A glutamate in a helix of the target, a DUF433 domain-containing protein from Anaerolineae, lies where distant stretches of an 89-residue minibinder converge. All structures and binding outcomes here are computed rather than measured.

Target: MGHTITVSEQVYAALQRQAVHSRKPLDALAESWLKQHLDLERYPELEWRQEPGGWRVGIRGTAIDVYTVIGYSQAGYSPQEIADEMSPILSVGQVCTCLSYYAEYPDEIDQILAESETEPSKARLYRALGPVGYWRLTGSSDQPRAIREARARYDKGVESPSESLKTLRRDEDTDQWFQRSSVLQ

Starting binder: MSKYSFSPHFLEHYERKRGIYEALLKPEDRAAVEAAGTVEEKAKAAARIAREKGLNILEALGFALRVAEALGLDNEFIREFKKAFLLRQ

A model of the two together, with the target as the first chain:
Amino acid sequence: MGHTITVSEQVYAALQRQAVHSRKPLDALAESWLKQHLDLERYPELEWRQEPGGWRVGIRGTAIDVYTVIGYSQAGYSPQEIADEMSPILSVGQVCTCLSYYAEYPDEIDQILAESETEPSKARLYRALGPVGYWRLTGSSDQPRAIREARARYDKGVESPSESLKTLRRDEDTDQWFQRSSVLQ
Amino acid sequence: MSKYSFSPHFLEHYERKRGIYEALLKPEDRAAVEAAGTVEEKAKAAARIAREKGLNILEALGFALRVAEALGLDNEFIREFKKAFLLRQ
Repeated sequence: MGHTITVSEQVYAALQRQAVHSRKPLDALAESWLKQHLDLERYPELEWRQEPGGWRVGIRGTAIDVYTVIGYSQAGYSPQEIADEMSPILSVGQVCTCLSYYAEYPDEIDQILAESETEPSKARLYRALGPVGYWRLTGSSDQPRAIREARARYDKGVESPSESLKTLRRDEDTDQWFQRSSVLQ
Repeated sequence: MSKYSFSPHFLEHYERKRGIYEALLKPEDRAAVEAAGTVEEKAKAAARIAREKGLNILEALGFALRVAEALGLDNEFIREFKKAFLLRQ
């Protein structure tokens, strides 16, 4: 026989959205996350926190999430290299804590890493670079309609021909960088 | 040999993607950081701008390196930027 608890509308809506996204029953997802949170007592340097992309486990006192450290590790960084990159914010011990957490909860972290390679990462760079800047560096056929319309205006002489997309080549490294930048590679 | 204390992996990434970081640093961003007073204030301004742009950690570190190069700042700026961007207040 199960038990029930009352949660806020905000918490319920967030769980419901995540259950739909992950294609898991709401009850199963909620139980998994509650067990994981309770188990965080074994990881006193980590905390469960709400972020724009959803609930994340992060390193207390920092804006650094566990999935970020794992992204560096999967890109070939050693634990010491990760600590040096984030010096003086992280110790190598905190990096190893993240690795231990990942070993216990790989599905959670793997899902977040996979999501960080999606269209939201491209949209973020579009906003930061603007339509012309983004288009010049990426040149993708997958460009949103607004970017395609901005490109069309650009090609009609709003900018000099020497700055046209014909001189900007999008290469595989640049495309992979955009995708991996949300997972810190 | 780099004057900045970034990993070789990061420096290789930065040089390969330099064009992206050059495009991210708009003239108004440079002016705002340059107008700030101390190195700490410059780092906080750059961190605020990186957040406003929605940059993730890798992009923010590359942005910080680009700012440091453009304004002739040293590792003190990078350290203060990491504190401003990566520490929770």

That glutamate, Glu85, meets binder Phe10 and Leu61 and hydrogen-bonds to binder Ser7 and, through its backbone, Lys82. Each round alters the parent sequence, meaning the best binder so far, and is judged against it.

## Round 1: Leu24, Lys53, Leu87

With L24Q, K53R and L87I, the modelled complex seems far more loosely bound. In the parent sequence, Leu24 rests on target Ala128 and Leu129, Lys53 on target Ala128, and Leu87 on target Ile89. The variant cannot be placed reliably. Polar glutamine may suit the nonpolar patch poorly, but its effect is not isolated.

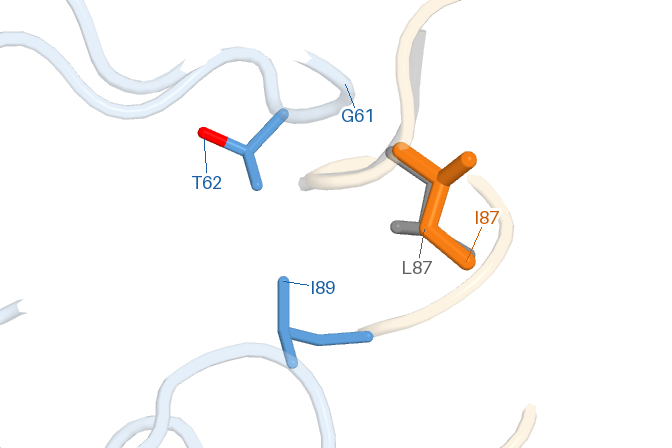
L87I beside target Gly61, Thr62 and Ile89, with the old side chain gray, the new one orange and target residues blue. In every panel, a dashed line is a polar contact in that particular model; the text counts only contacts that most of the models share.

## Round 2: His9, Lys53, Leu61

Adding H9E, K53E and L61I is expected to make binding much weaker. The original residues lie against target Gly76 and Tyr77, Ala128, and Glu85, respectively. No dependable arrangement emerges, though an acid at position 9 could be repelled by nearby target Glu81.

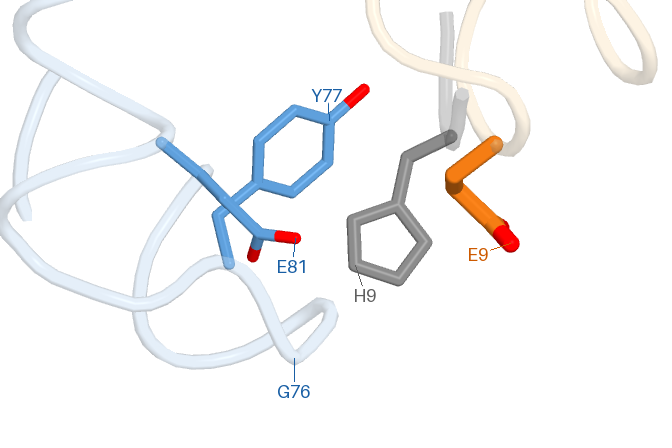
H9E, laid onto the parent pose, with target Gly76, Tyr77 and Glu81.

## Round 3: Ala23, Leu61, Leu87

The A23G, L61E, L87F variant sharply reduces predicted binding. Beforehand, binder Ala23 grazes target Leu129 and Leu137, while the two leucines cover target Glu85 and Ile89. The new geometry is uncertain, but Glu61 may set acid against acid, and glycine may loosen the binder's first helix.

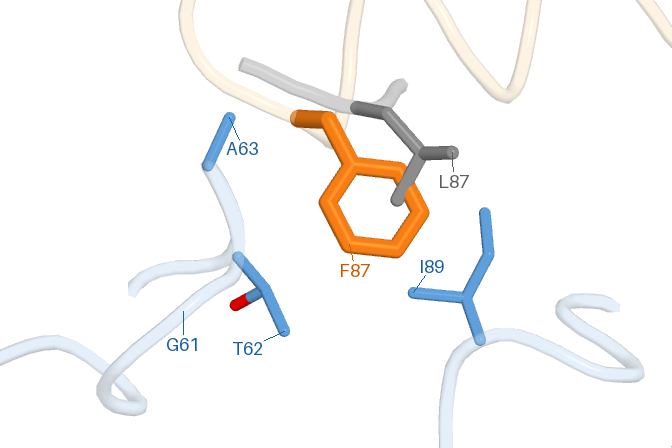
L87F with target Gly61, Thr62, Ala63 and Ile89.

## Round 4: His13, Leu58, Lys83

If H13R, L58P and K83I are made, binding is predicted to improve. In the binder's fourth helix, Leu58 only brushes target Tyr72, whereas Pro58 sits against it. Neighbouring Ile57 gains contact with target Thr68, although binder Ser7 loses a hydrogen bond to target Glu85.

Proline fits near the start of a helix and pairs well with aromatic rings, making it a plausible but unproven contributor. Before and after, position 13 has no persistent target contact and position 83 just skims target Ile89. All three substitutions enter the parent sequence.

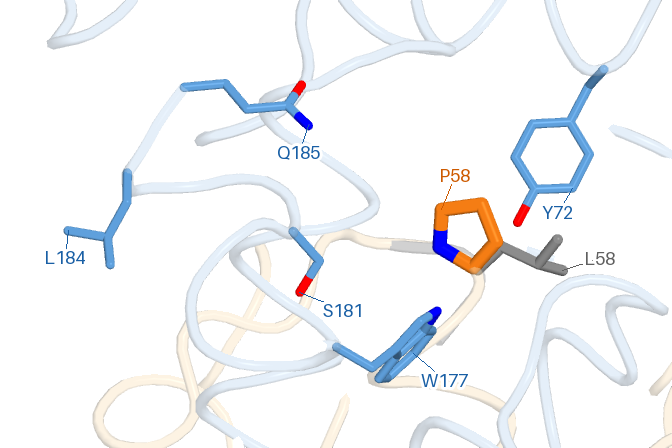
L58P with target Tyr72, Trp177 and Leu184.

## Round 5: Lys17, Val39

In predicted binding, K17Q with V39P is a large step backward. Neither original residue steadily touches the target, and the variant's placement is unresolved, so contacts offer no explanation. Proline might disturb the binder's third helix.

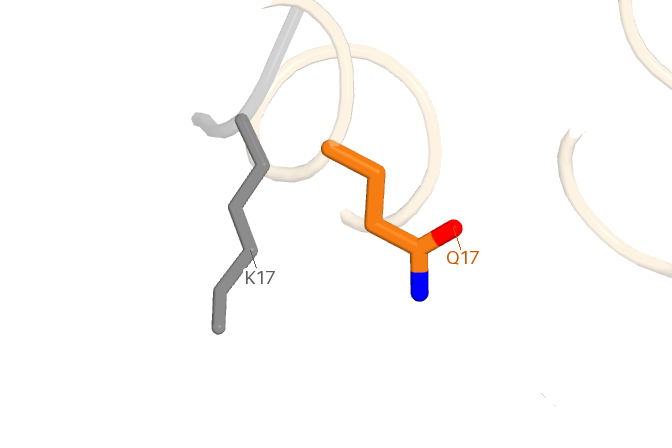
K17Q, laid onto the parent pose, with no target residue near enough to draw.

## Round 6: Phe6, Asn56, Lys82

After F6Y, N56Y and K82N, the modelled interface is plausibly much less stable. Of the two binder loop residues, Phe6 leans on target Glu85 and Asn56 has no lasting partner. Lys82, in the fifth helix, hydrogen-bonds to the target backbone at Glu85 and Ser87. Asparagine may be too short to do so, though no trustworthy pose confirms this.

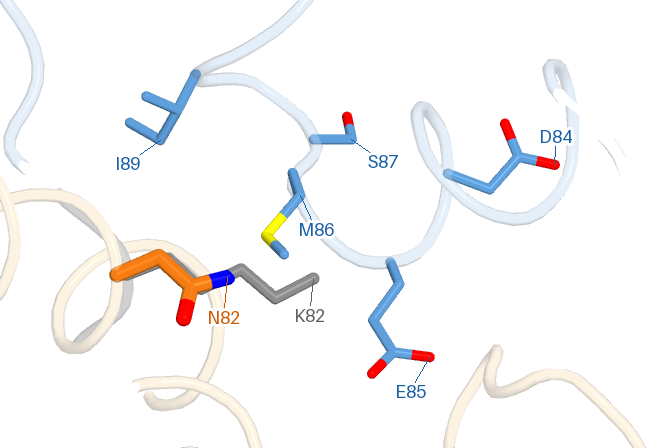
K82N, laid onto the parent pose, with target Asp84, Glu85 and Ser87.

## Round 7: His9, Tyr21

With H9R and Y21F, both in the first helix, the computed complex seems more tightly bound. Arg9 keeps histidine's contact with target Tyr77, hydrogen-bonds to the backbone of target Gly76 and forms a salt bridge with target Glu81. Phe21 meets target Val183, whereas tyrosine had no steady partner.

Binder Glu59 also reaches that valine, while Phe10 gives up a backbone hydrogen bond to target Tyr77. Charge pairing and nonpolar contact may both help, and both substitutions are carried forward.

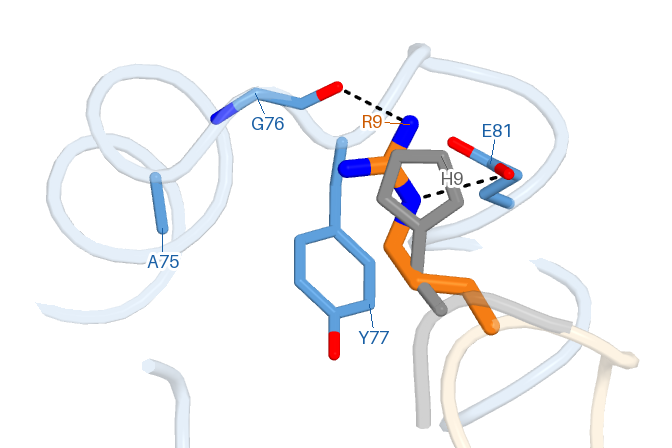
H9R with target Gly76, Tyr77 and Glu81.

## Round 8: Arg9, Val39

The R9K, V39P variant greatly reduces predicted binding. Lys9 retains target Tyr77 and Glu81 but loses the bond to Gly76. The binder shifts, parting its Pro58 from target Val183 and its Leu61 from target Glu85. Position 39 still makes no steady contact, yet Pro39 has now accompanied two large losses, suggesting an indirect effect through the fold.

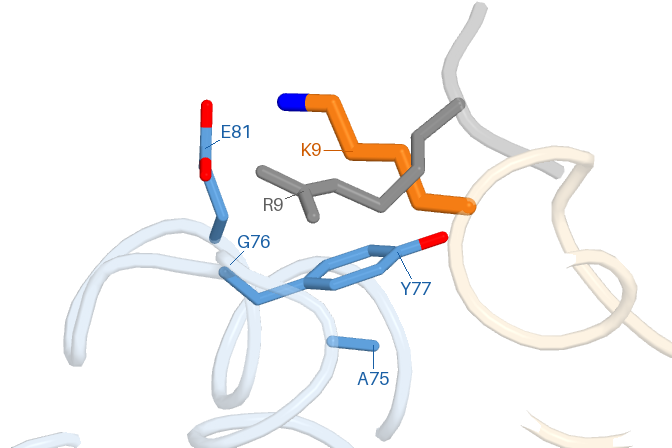
R9K with target Gly76, Tyr77 and Glu81.

## Round 9: Phe21, Leu25

If F21Y and L25F are made, predicted binding is essentially untouched. Tyr21 lets go of target Val183, and binder Ile57 of target Met86, while loop position 25 engages the target with neither side chain. The Phe21 contact thus appears dispensable here. The parent sequence stands.

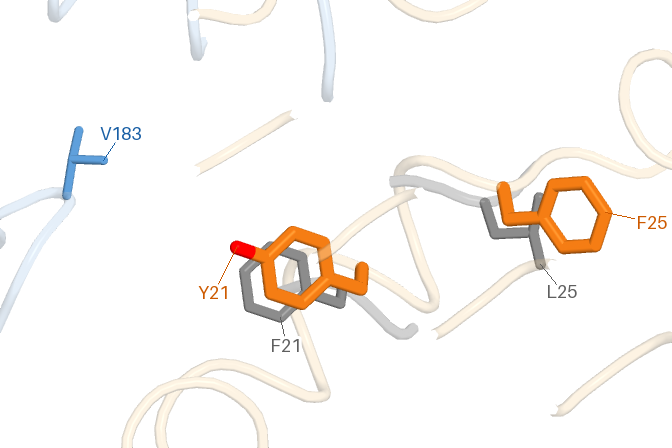
F21Y and L25F with target Val183.

## Round 10: Arg9, Lys17, Leu24

Together, R9K, K17Q and L24M are neither a gain nor a loss in computed binding. Lys9 reproduces arginine's interactions. Gln17 keeps the contact that Lys17 now makes with target Val183 and adds a hydrogen bond to its backbone, while Met24 holds target Leu129 but not Ala128.

The parent sequence is kept, but this tolerance of R9K and K17Q points to V39P as the likely liability in rounds 5 and 8.

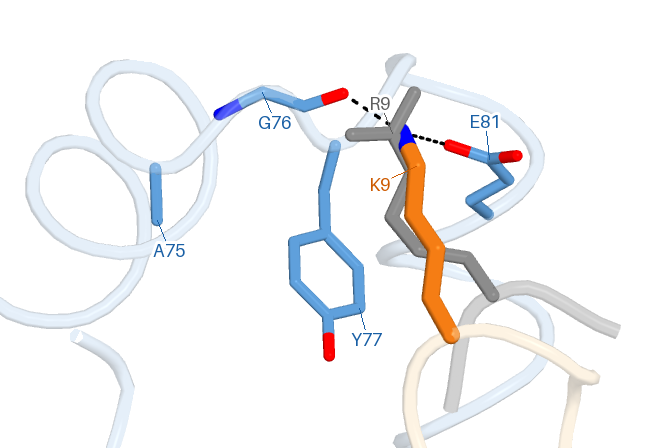
R9K beside target Ala75, Gly76, Tyr77 and Glu81.

## Round 11: Arg16, Pro58

After R16M and P58G, the interface is predicted to be far less stable. Methionine cannot replace Arg16's hydrogen bond to the backbone of target Gln185. Pro58 nestles among target Tyr72, Val183 and Leu184, whereas glycine scarcely reaches the tyrosine. Binder Arg13, Ile57 and Glu59 also lose packing contacts, suggesting that the surrounding patch loosens.

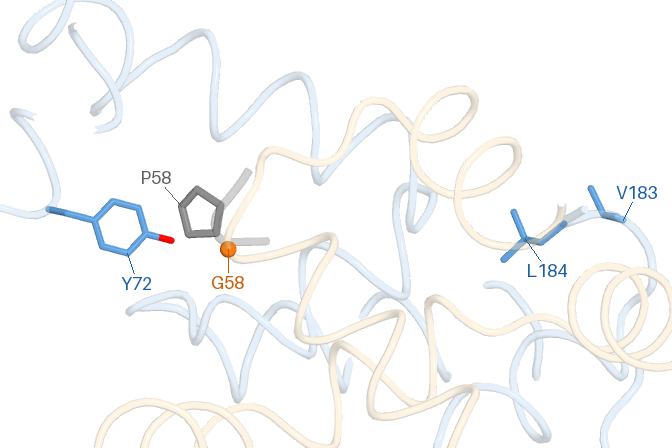
P58G with target Tyr72, Val183 and Leu184.

## Round 12: Lys17, Phe21

With K17N and F21Y, the modelled complex seems much more loosely bound. Both original residues touch target Val183, and the variant finds no convincing pose. Since F21Y is tolerated in round 9, suspicion falls on asparagine, shorter and less suited to helices than lysine or glutamine, or on changing both contacts at once.

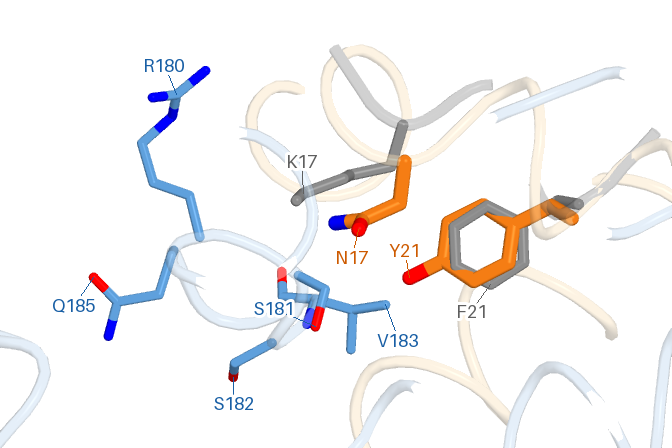
K17N and F21Y, laid onto the parent pose, with target Ser182, Val183 and Gln185.

## Round 13: Arg13, Asn56, Pro58

Adding R13L, N56S and P58R is expected to weaken binding greatly. Although unengaged when introduced, binder Arg13 now forms a salt bridge with target Glu85 and hydrogen-bonds to target Tyr77 and the Val183 backbone. Leucine can do none of this and merely grazes target Gln185.

Ser56 keeps little of asparagine's contact with target Arg124, and Arg58 trades proline's nonpolar seat for packing and a backbone hydrogen bond at target Gln185. Any of these changes could contribute.

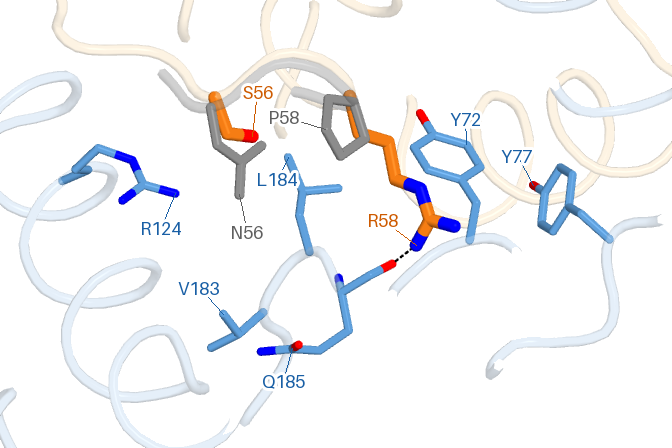
P58R and N56S with target Tyr72, Arg124, Val183 and Gln185.

## Round 14: Phe6, Arg9, Arg13

The F6N, R9W, R13Q variant reduces predicted binding severely. Asn6 and Gln13 both lose hold of target Glu85. Trp9 lies on target Ala75 and Tyr77 and bonds to the alanine's backbone, but cannot form the salt bridge to target Glu81. Removing both positive charges probably suits this acidic surface poorly.

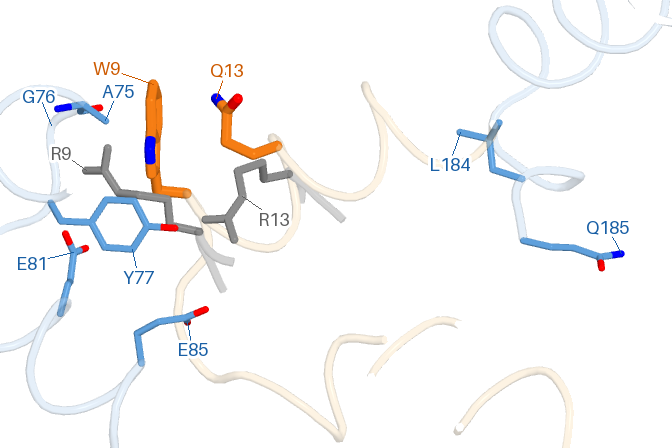
R9W and R13Q with target Ala75, Tyr77, Glu81 and Glu85.

## Round 15: Leu61, Lys82

If L61Y and K82W are made, predicted binding is badly compromised. Binder Leu61 normally rests on target Glu85, and Lys82 bonds to the target backbone there and at Ser87. Bulky rings may crowd this junction, although the variant's placement is too uncertain to tell.

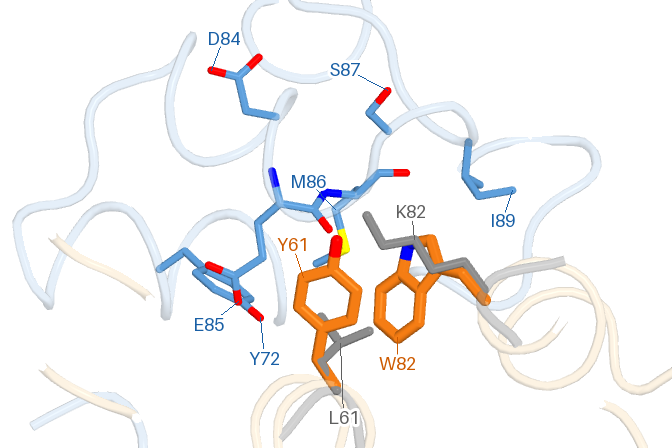
K82W and L61Y, laid onto the parent pose, with target Tyr72, Glu85 and Ser87.

## What the target wants

The best design is that of round 7, carrying H9R, H13R, Y21F, L58P and K83I. It is predicted to bind far better than the start, with a confidently modelled interface.

Final binder: MSKYSFSPRFLERYERKRGIFEALLKPEDRAAVEAAGTVEEKAKAAARIAREKGLNIPEALGFALRVAEALGLDNEFIREFKIAFLLRQ

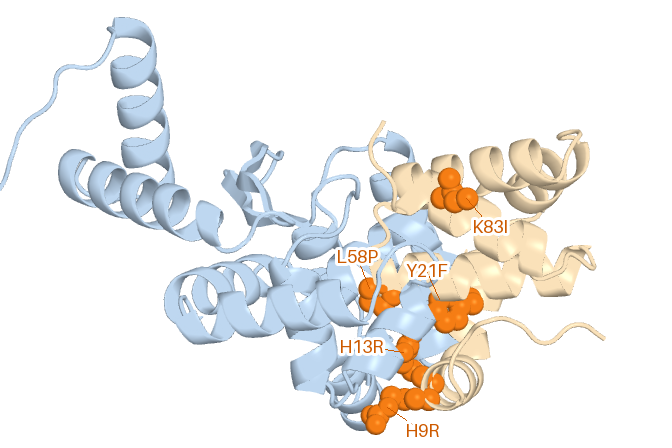
The final complex, with the target pale blue, the binder pale orange and side chains that differ from the start as orange spheres.

The predictions favor long, positive side chains facing target Glu81 and Glu85: arginine or lysine at binder position 9, and arginine at 13. They also favor compact Pro58 against target Tyr72, Val183 and Leu184, and long hydrogen-bond donors at binder positions 16 and 82 that reach the target backbone.

Nonpolar binder residues complete the fit, with Phe6, Phe10 and Leu61 around target Glu85, leucine or methionine at 24 on target Leu129, and Ile57, Leu86 and Leu87 on the surface around target Ile64 and Ile89. Position 21 accepts phenylalanine or, alongside Lys17, tyrosine.

The predictions disfavor acids at binder positions 9 and 61, uncharged residues at 13, glycine or arginine at 58, large aromatics at 61 and 82, asparagine at 17 and proline at 39. Because every round combines substitutions, each of these preferences remains an inference.